# Editing a minibinder against a DSBA-like thioredoxin domain-containing protein

The target was a DSBA-like thioredoxin domain-containing protein from Bacillota.

Target sequence: MINIELFFDYACPYCYRGHKNLLNLLEYYPRIEITWRPCESHPYPETYFMHSDRAIQGMYYIQEHGGNLWKYHRLVYEACFDKNMDIASTDVLAGLAKQCGADHNAFKNCIEEDRYREQVLAGNRYAWGENRLDAVPSYRFGKHLLGSRDGLLVPVRELEDFFRKAAAVHQKDGPIQ

Starting binder: SPLEDLKEFLQDPNASNNELRAVLSEALKHGVKITEEQAEELKELVREHFERTGNTDEALLEELFRIIEDIYRGN

Predicted complex (target, then binder):
């Protein structure tokens, strides 16, 4: 399996479009595994119309307690950008998490208690501090980094080239060469 | 380019209010440079989007115009 770290923010529209491109590309790269690295582009104390910290805590909840994480990603992005919903709302997030197999009330209480705050902050430090990323989405394979410039979409052609290079390094279990 | 990608969002009739806010806010945060003429062009694209989609939210329209002005004047 080939591991790619994907840095993203649920509140970023370029991350949403990149997610659609990702799903299409992964059909052709079955040996690629994604490690999700959520981070906030607009963390407190910055004023912003839709902070994503609670949506990100929901991801950590699903990882810990079970549920369909890929569906959670899709539903949160769709709620935010297709349905114009407030993904900072714990009621909204709990409803989406229920569709992913989580217990609605347990999820809501956990997010309201800010239980995954430290994981959110650690994700921010990892993305912006340790990795010194300029923007999201960003994709890392080993020491190789593909990132958006100026907070823009990573073109699907560049993402495909990145995936092709990563798969070539691990081709030993694929077609006989 | 950053400006062309931004225009694509503003011209997409399916772009939601959250999407419009978010794309302009990202352009501001990342210091995308635009001229006064380009700022007026972006405002016209926003107005056309509101007309095309039947959006009558004047407070949102004013908010989006303010973000575009901030992009033009620099952070």
């Amino acid at each position: 399996m080939i591991n790619i770290e994907l840095f993203f923010d649920y509140a970023c529209p370029y991350c949403y479009r990149g997610h659609k491109n990702l799903l299409n590309l992964l059909e052709y790269y079955p040996r690629i595994e994604i490690t999700w690295r959520p981070c906030e582009s607009h963390p407190y104390p910055e004023t912003y119309f839709m902070h994503s910290d609670r949506a990100i805590q929901g991801m950590y909840y699903i990882q810990e307690h079970g549920g369909n994480l890929w569906k959670y990603h899709r539903l949160v992005y769709e709620a935010c950008f297709d349905k114009n919903m407030d993904i900072a709302s714990t009621d909204v997030l709990a409803g989406l998490a229920k569709q992913c197999g989580a217990d609605h009330n347990a999820f809501k209480n956990c997010i309201e208690e800010d239980r995954y705050r430290e994981q959110v902050l650690a994700g921010n430090r990892y993305a912006w501090g340790e990795n010194r990323l300029d923007a999201v989405p960003s994709y890392r394979f080993g020491k190789h980094l593909l990132g958006s410039r100026d907070g823009l979409l990573v073109p699907v052609r560049e993402l495909e080239d990145f995936f092709r290079k990563a798969a070539a390094v691990h081709q030993k279990d694929g077609p006989i060469q | 380019s950053p400006l062309e990608d931004l225009k694509e969002f503003l011209q997409d009739p399916n772009a939601s209010n959250n999407e419009l806010r978010a794309v302009l806010s990202e352009a501001l945060k990342h210091g995308v440079k635009i001229t006064e003429e380009q700022a007026e062009e972006l405002k016209e694209l926003v107005r056309e989007h509101f007309e095309r989609t039947g959006n009558t939210d004047e407070a949102l329209l004013e908010e989006l115009f303010r973000i575009i002005e901030d992009i033009y004047r620099g952070n």

All structures and outcomes here were computed predictions, with nothing measured in the lab.

## Design 1: N17S

N17S was predicted to be harmless, ranking about level with the starting binder. Position 17, in the binder's second helix, hydrogen-bonded to target Asn84 through its backbone, and serine kept that bond. The starting binder remained the working design.

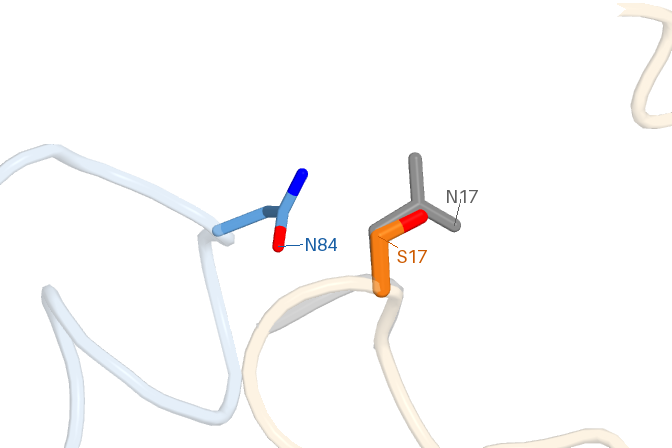
N17S beside target Asn84, with the old side chain in gray, the new one in orange and the target in blue. Each close-up shows one of several predicted models, with close polar atoms joined by dashes; the text goes by what most predictions agree on, which may be fewer bonds.

## Design 2: E26Y

E26Y came out ahead in the prediction. Glu26, on the binder's second helix, had hydrogen-bonded to target His42. Tyrosine bonded to target Asp9 instead and nestled among Ala11, Cys12, Pro13, Tyr14, Ser41, His42 and Tyr48. Its broad ring and polar tip probably suited this mix of nonpolar surface and hydrogen-bonding groups. Nearby, the backbone of binder Val23 gained a bond to target Tyr14. E26Y entered the working design.

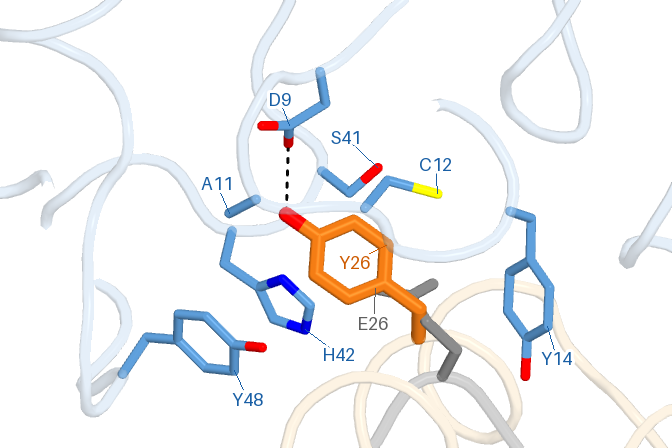
E26Y among target Asp9, Ala11, Cys12, Tyr14, Ser41, His42 and Tyr48.

## Design 3: N17L

N17L ranked lower than the working design and was dropped. Both residues only grazed target Asn84 in this comparison, so the local contacts did not explain the result. Farther along the helix, binder Tyr26 lost its hydrogen bond to target Asp9, as did binder Val23 to target Tyr14. Other bonds formed, suggesting that the helix had settled a little differently.

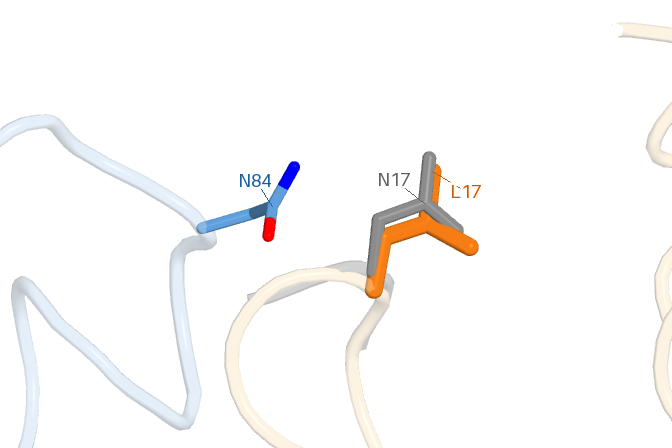
N17L next to target Asn84.

## Design 4: F9L+E19A+R21K+A22V

F9L+E19A+R21K+A22V scored far below the working design and was discarded. On the binder's first helix, Leu9 kept the phenylalanine's contacts with target Tyr14 and Arg17 but exchanged Leu153 for Pro13. Binder Ala19 and Lys21 still met target Phe81 and Phe49 respectively, while the bulkier Val22 added a contact with Phe49. Losing the aromatic ring or crowding position 22 may have hurt, but neither was isolated.

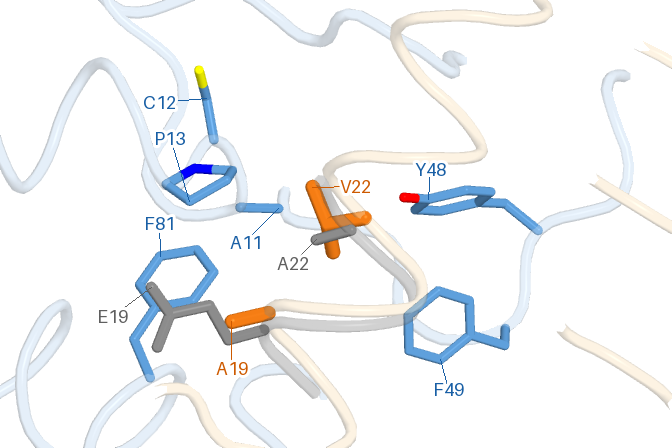
A22V and E19A with target Pro13, Tyr48, Phe49 and Phe81.

## Design 5: P2K+F9Y+N18L+K29L

With P2K+F9Y+N18L+K29L, the design was far less likely to bind, by the model. Binder Asn18 had hydrogen-bonded to target Asn84 and the backbones of Cys80 and Met85. Leucine, which has no side-chain amide, merely rested against target Lys83 and Asn84. K29L also removed a salt bridge to target Glu46.

The binder shifted, and new bonds from its Lys2 and Tyr9 to the target backbone did not rescue it. The lost polar anchors were a plausible cause, though the edits could not be separated. None was kept.

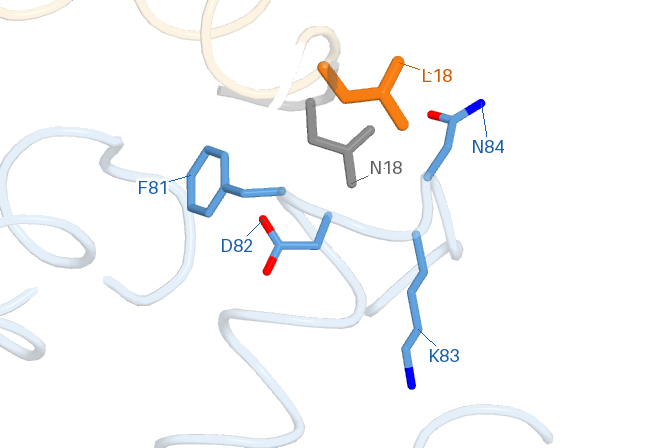
N18L near target Phe81, Asp82, Lys83 and Asn84, with the old binder laid onto the new pose.

## Design 6: S1E+E8A+F9V+A27V

S1E+E8A+F9V+A27V came out far behind in the prediction and was set aside. E8A removed a salt bridge to target Arg17. Binder Val9 still reached that arginine but lost target Tyr14 and Leu153, as might be expected of a shorter side chain. Binder positions 1 and 27 had little or no target contact before or after, so the losses at 8 and 9 seemed the likelier explanation.

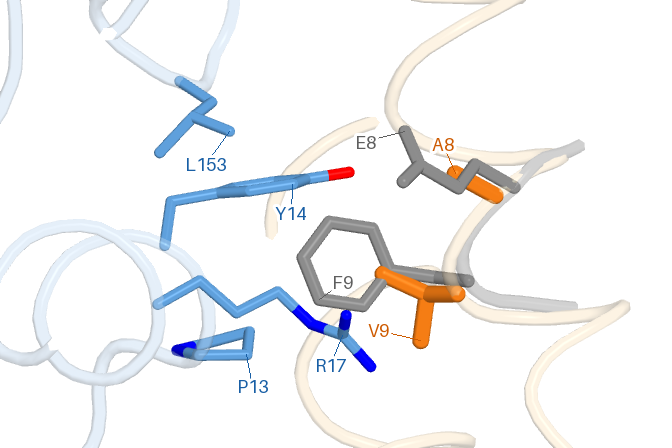
F9V and E8A with target Pro13, Tyr14, Arg17 and Leu153.

## Design 7: E19L

E19L was predicted to be harmful, and the working design kept Glu19. Leucine lay against target Phe81 just as glutamate had. A nonpolar side chain might seem the natural partner for that ring, but elsewhere binder Asn18 lost contact with target Met50, and the hydrogen bonds to target Asp9 and Tyr14 disappeared. The cost may therefore have been indirect.

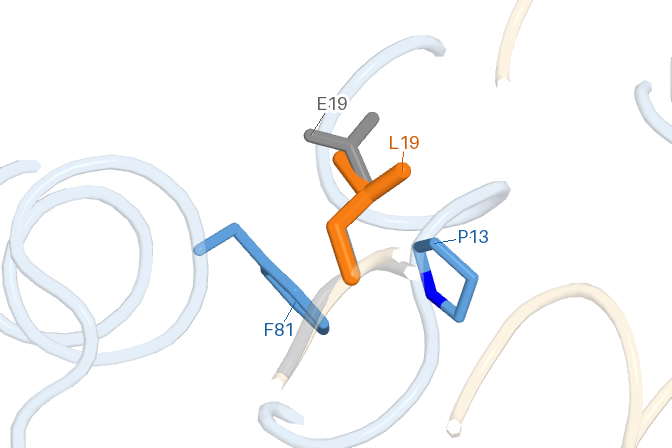
E19L beside target Pro13 and Phe81.

## Design 8: F9Y+S16T+E19D+K29F

F9Y+S16T+E19D+K29F ranked far lower and was not adopted. Binder Thr16 and Asp19 largely preserved the earlier contacts around target Phe81, while binder Tyr9 traded target Leu153 for Pro13. Binder Phe29 still touched target His42 but lost Ser41 and the salt bridge to Glu46. An uncharged ring probably fitted that polar patch poorly, although F9Y, shared with design 5, could also have contributed.

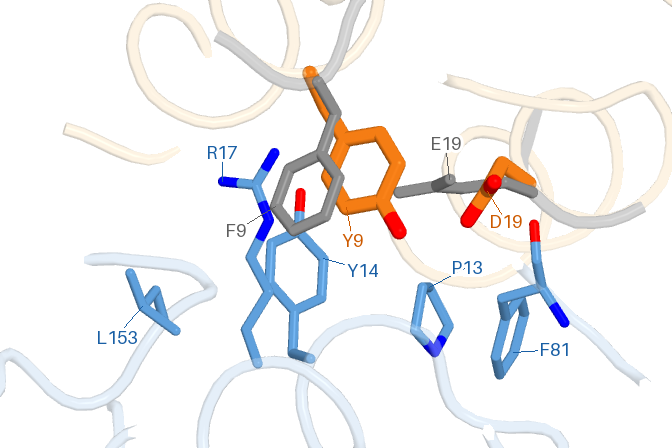
F9Y and E19D with target Pro13, Tyr14, Arg17, Phe81 and Leu153.

## Design 9: P2G+D5L+V23A+H30F

P2G+D5L+V23A+H30F scored above the working design. Binder Phe30 gave up the histidine's hydrogen bonds to target Ser41 and Gly151, stayed against Ser41, Ala135 and Val136, and added Leu152. Binder Leu5 lay against target Tyr14 and Leu153, where aspartate had met Leu152 and Leu153. Gly2 made lighter contact than the binder's proline had, and binder Ala23 lost target Pro13 but kept its backbone bond to Tyr14.

Better matching of nonpolar surfaces may explain the gain, though no single edit could claim it. All four joined E26Y in the working design.

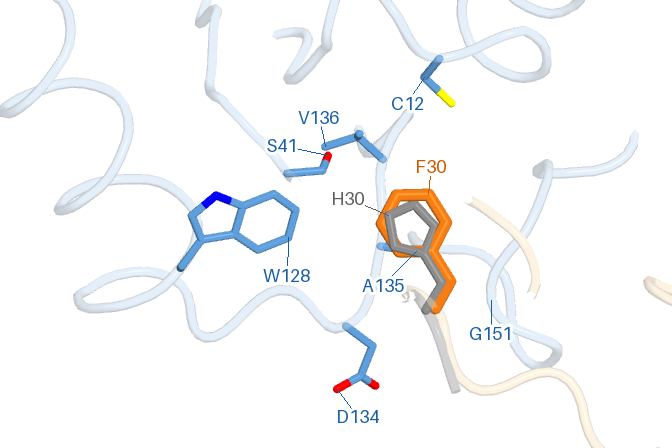
H30F among target Ser41, Trp128, Asp134, Ala135, Val136 and Gly151.

## Design 10: A23K

A23K fell behind in the prediction and was dropped. Lysine retained the backbone bond to target Tyr14 and added contacts with Pro13 and Tyr14, while binder Phe9 lost touch with that proline. A long, charged side chain probably intruded on a spot that had accommodated the smaller, nonpolar valine and alanine.

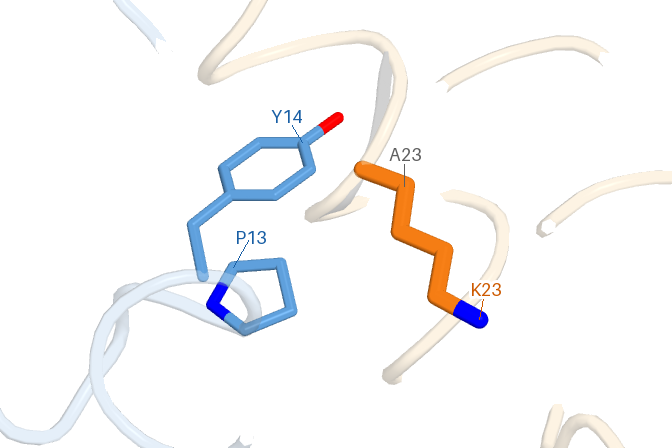
A23K beside target Pro13 and Tyr14.

## Design 11: L5I+E19A+Y26S+K29E

By the model, L5I+E19A+Y26S+K29E made binding less likely. Of the tyrosine's partners, binder Ser26 retained only target Tyr14. Binder Glu29 hydrogen-bonded to target His42, but the reversed charge could no longer pair with Glu46. Binder Ile5 and Ala19 kept their predecessors' contacts, which pointed tentatively to positions 26 and 29. The working design stood.

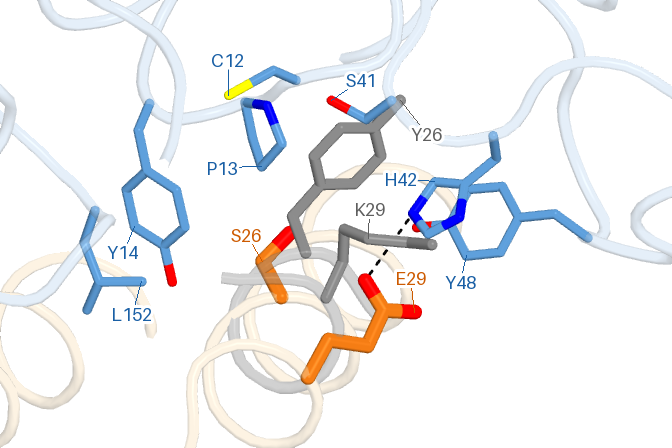
Y26S and K29E with target Cys12, Pro13, Tyr14, Ser41 and His42.

## Design 12: N17Y+A22K+S25E+F30T

N17Y+A22K+S25E+F30T was predicted to be very harmful and was discarded. The binder could not be placed reliably, so there were no new contacts to interpret. Previously, binder Ala22 had sat against target Pro13 and Phe81, and binder Ser25 against target Tyr48. Larger, charged residues might have fitted badly there, but this was conjecture, and the edits at 17 and 30 could have mattered as much.

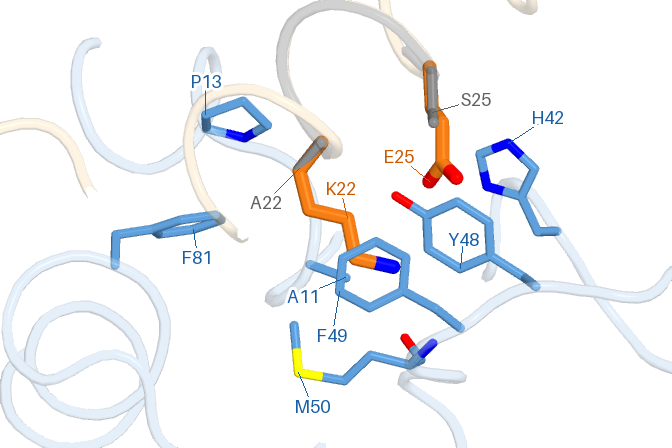
A22K and S25E laid onto the earlier design's pose, near target Pro13, His42, Tyr48, Phe49 and Phe81.

## Design 13: F9W

F9W scored below the working design, so phenylalanine stayed. Tryptophan met the same target residues, Pro13, Tyr14 and Arg17, while binder Leu5 lost contact with target Leu153. The larger ring found no new partner and may have nudged the first helix, suggesting that shape mattered here as well as aromatic character.

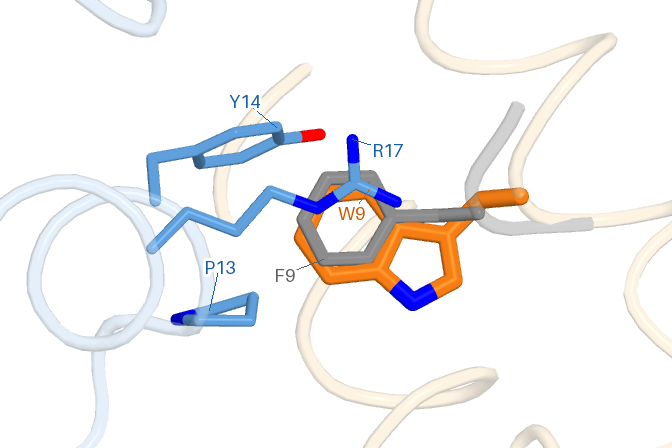
F9W against target Pro13, Tyr14 and Arg17.

## Design 14: R21F+S25V+A27K+V32E

The design carrying R21F+S25V+A27K+V32E ranked lower and was not kept. Binder Phe21 and Val25 remained on target Phe49 and Tyr48 respectively. Binder Lys27 gained a salt bridge to target Asp150, but V32E put a negative charge near that same aspartate and gave up a nonpolar contact with target Leu152. Repulsion and lost packing may have outweighed the new ion pair.

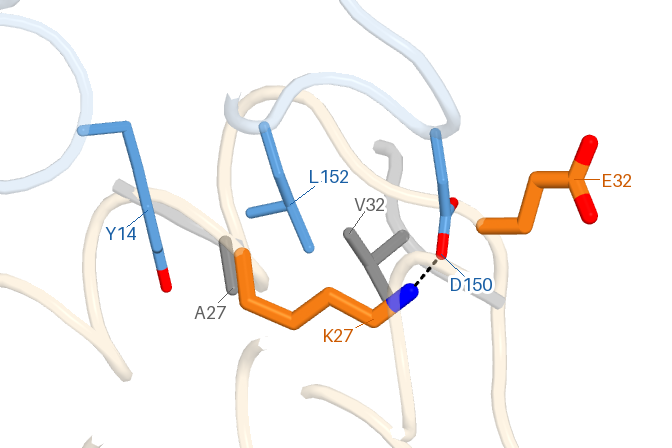
A27K and V32E with target Tyr14, Asp150 and Leu152.

## Design 15: E19T

E19T came out about even in the prediction and was not carried forward. Glutamate had leaned on target Phe81, whereas threonine hydrogen-bonded to its backbone, apparently a fair exchange. Unlike leucine in design 7, this small polar residue left the other contacts intact.

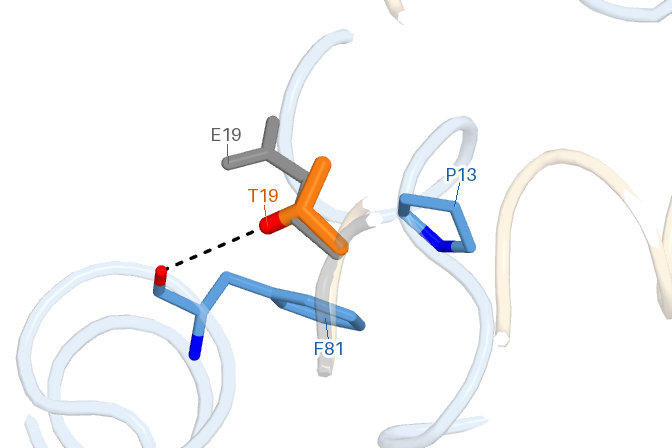
E19T near target Pro13 and Phe81.

## Design 16: S16T+A22G+Y26E+K29R

S16T+A22G+Y26E+K29R ranked about level with the working design, which stayed unchanged. Binder Glu26 lost much of the tyrosine's packing and sat near the like-charged target Asp9, yet hydrogen-bonded to Ser41 and His42. Binder Arg29 lost the salt bridge to target Glu46 but kept a bond to the Ser41 backbone and reached Trp128. Binder Thr16 added contacts with target Phe81 and Asp82, while binder Gly22 only brushed the surface. The gains may have offset the losses. In this combination, at least, tyrosine was replaceable.

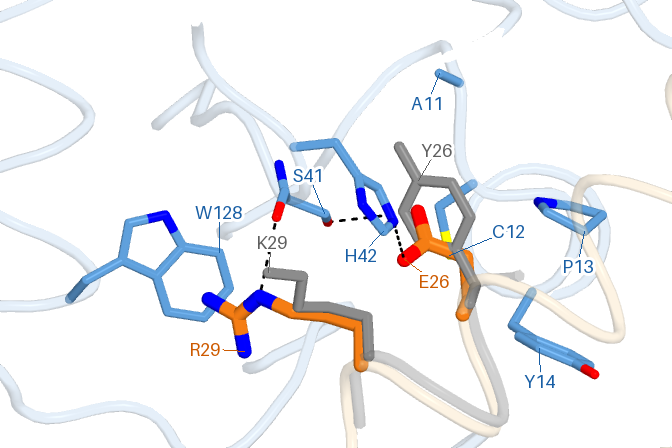
Y26E and K29R among target Cys12, Tyr14, Ser41, His42 and Trp128.

## The final design: P2G+D5L+V23A+E26Y+H30F

Design 9 was the best overall. It ranked far higher than the starting binder, and its interface was predicted with confidence.

Final binder: SGLELLKEFLQDPNASNNELRAALSYALKFGVKITEEQAEELKELVREHFERTGNTDEALLEELFRIIEDIYRGN

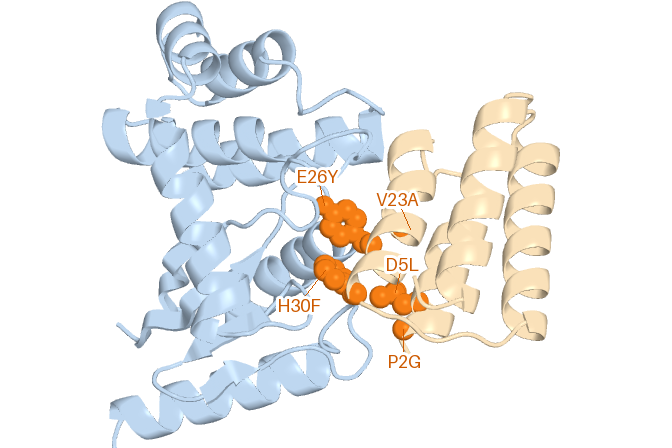
The whole final complex, with the target in pale blue, the binder in pale orange and side chains that differ from the start as orange spheres.

## What this target wants from a binder

The predictions favored tyrosine at binder position 26, lying against target residues 11–14 and bonding to Asp9. This was the only gain traced to a single edit. They also favored nonpolar Leu5 and Phe30 on the binder, facing target Tyr14, Val136, Leu152 and Leu153, though these arrived together with Gly2 and Ala23.

Among the binder's original residues, Phe9 was preferred to tryptophan against target Pro13, Tyr14 and Arg17, and every combination that replaced it ranked far lower. Combined edits also gave tentative support for keeping the binder's hydrogen-bonding Asn18, a small residue at 22, an acid at 8 opposite target Arg17, and a positive charge at 29.

Single edits argued against leucine at binder positions 17 and 19, where small polar residues were tolerated, and against lysine at 23. Less directly, the predictions disfavored an acid at binder position 32, beside target Asp150.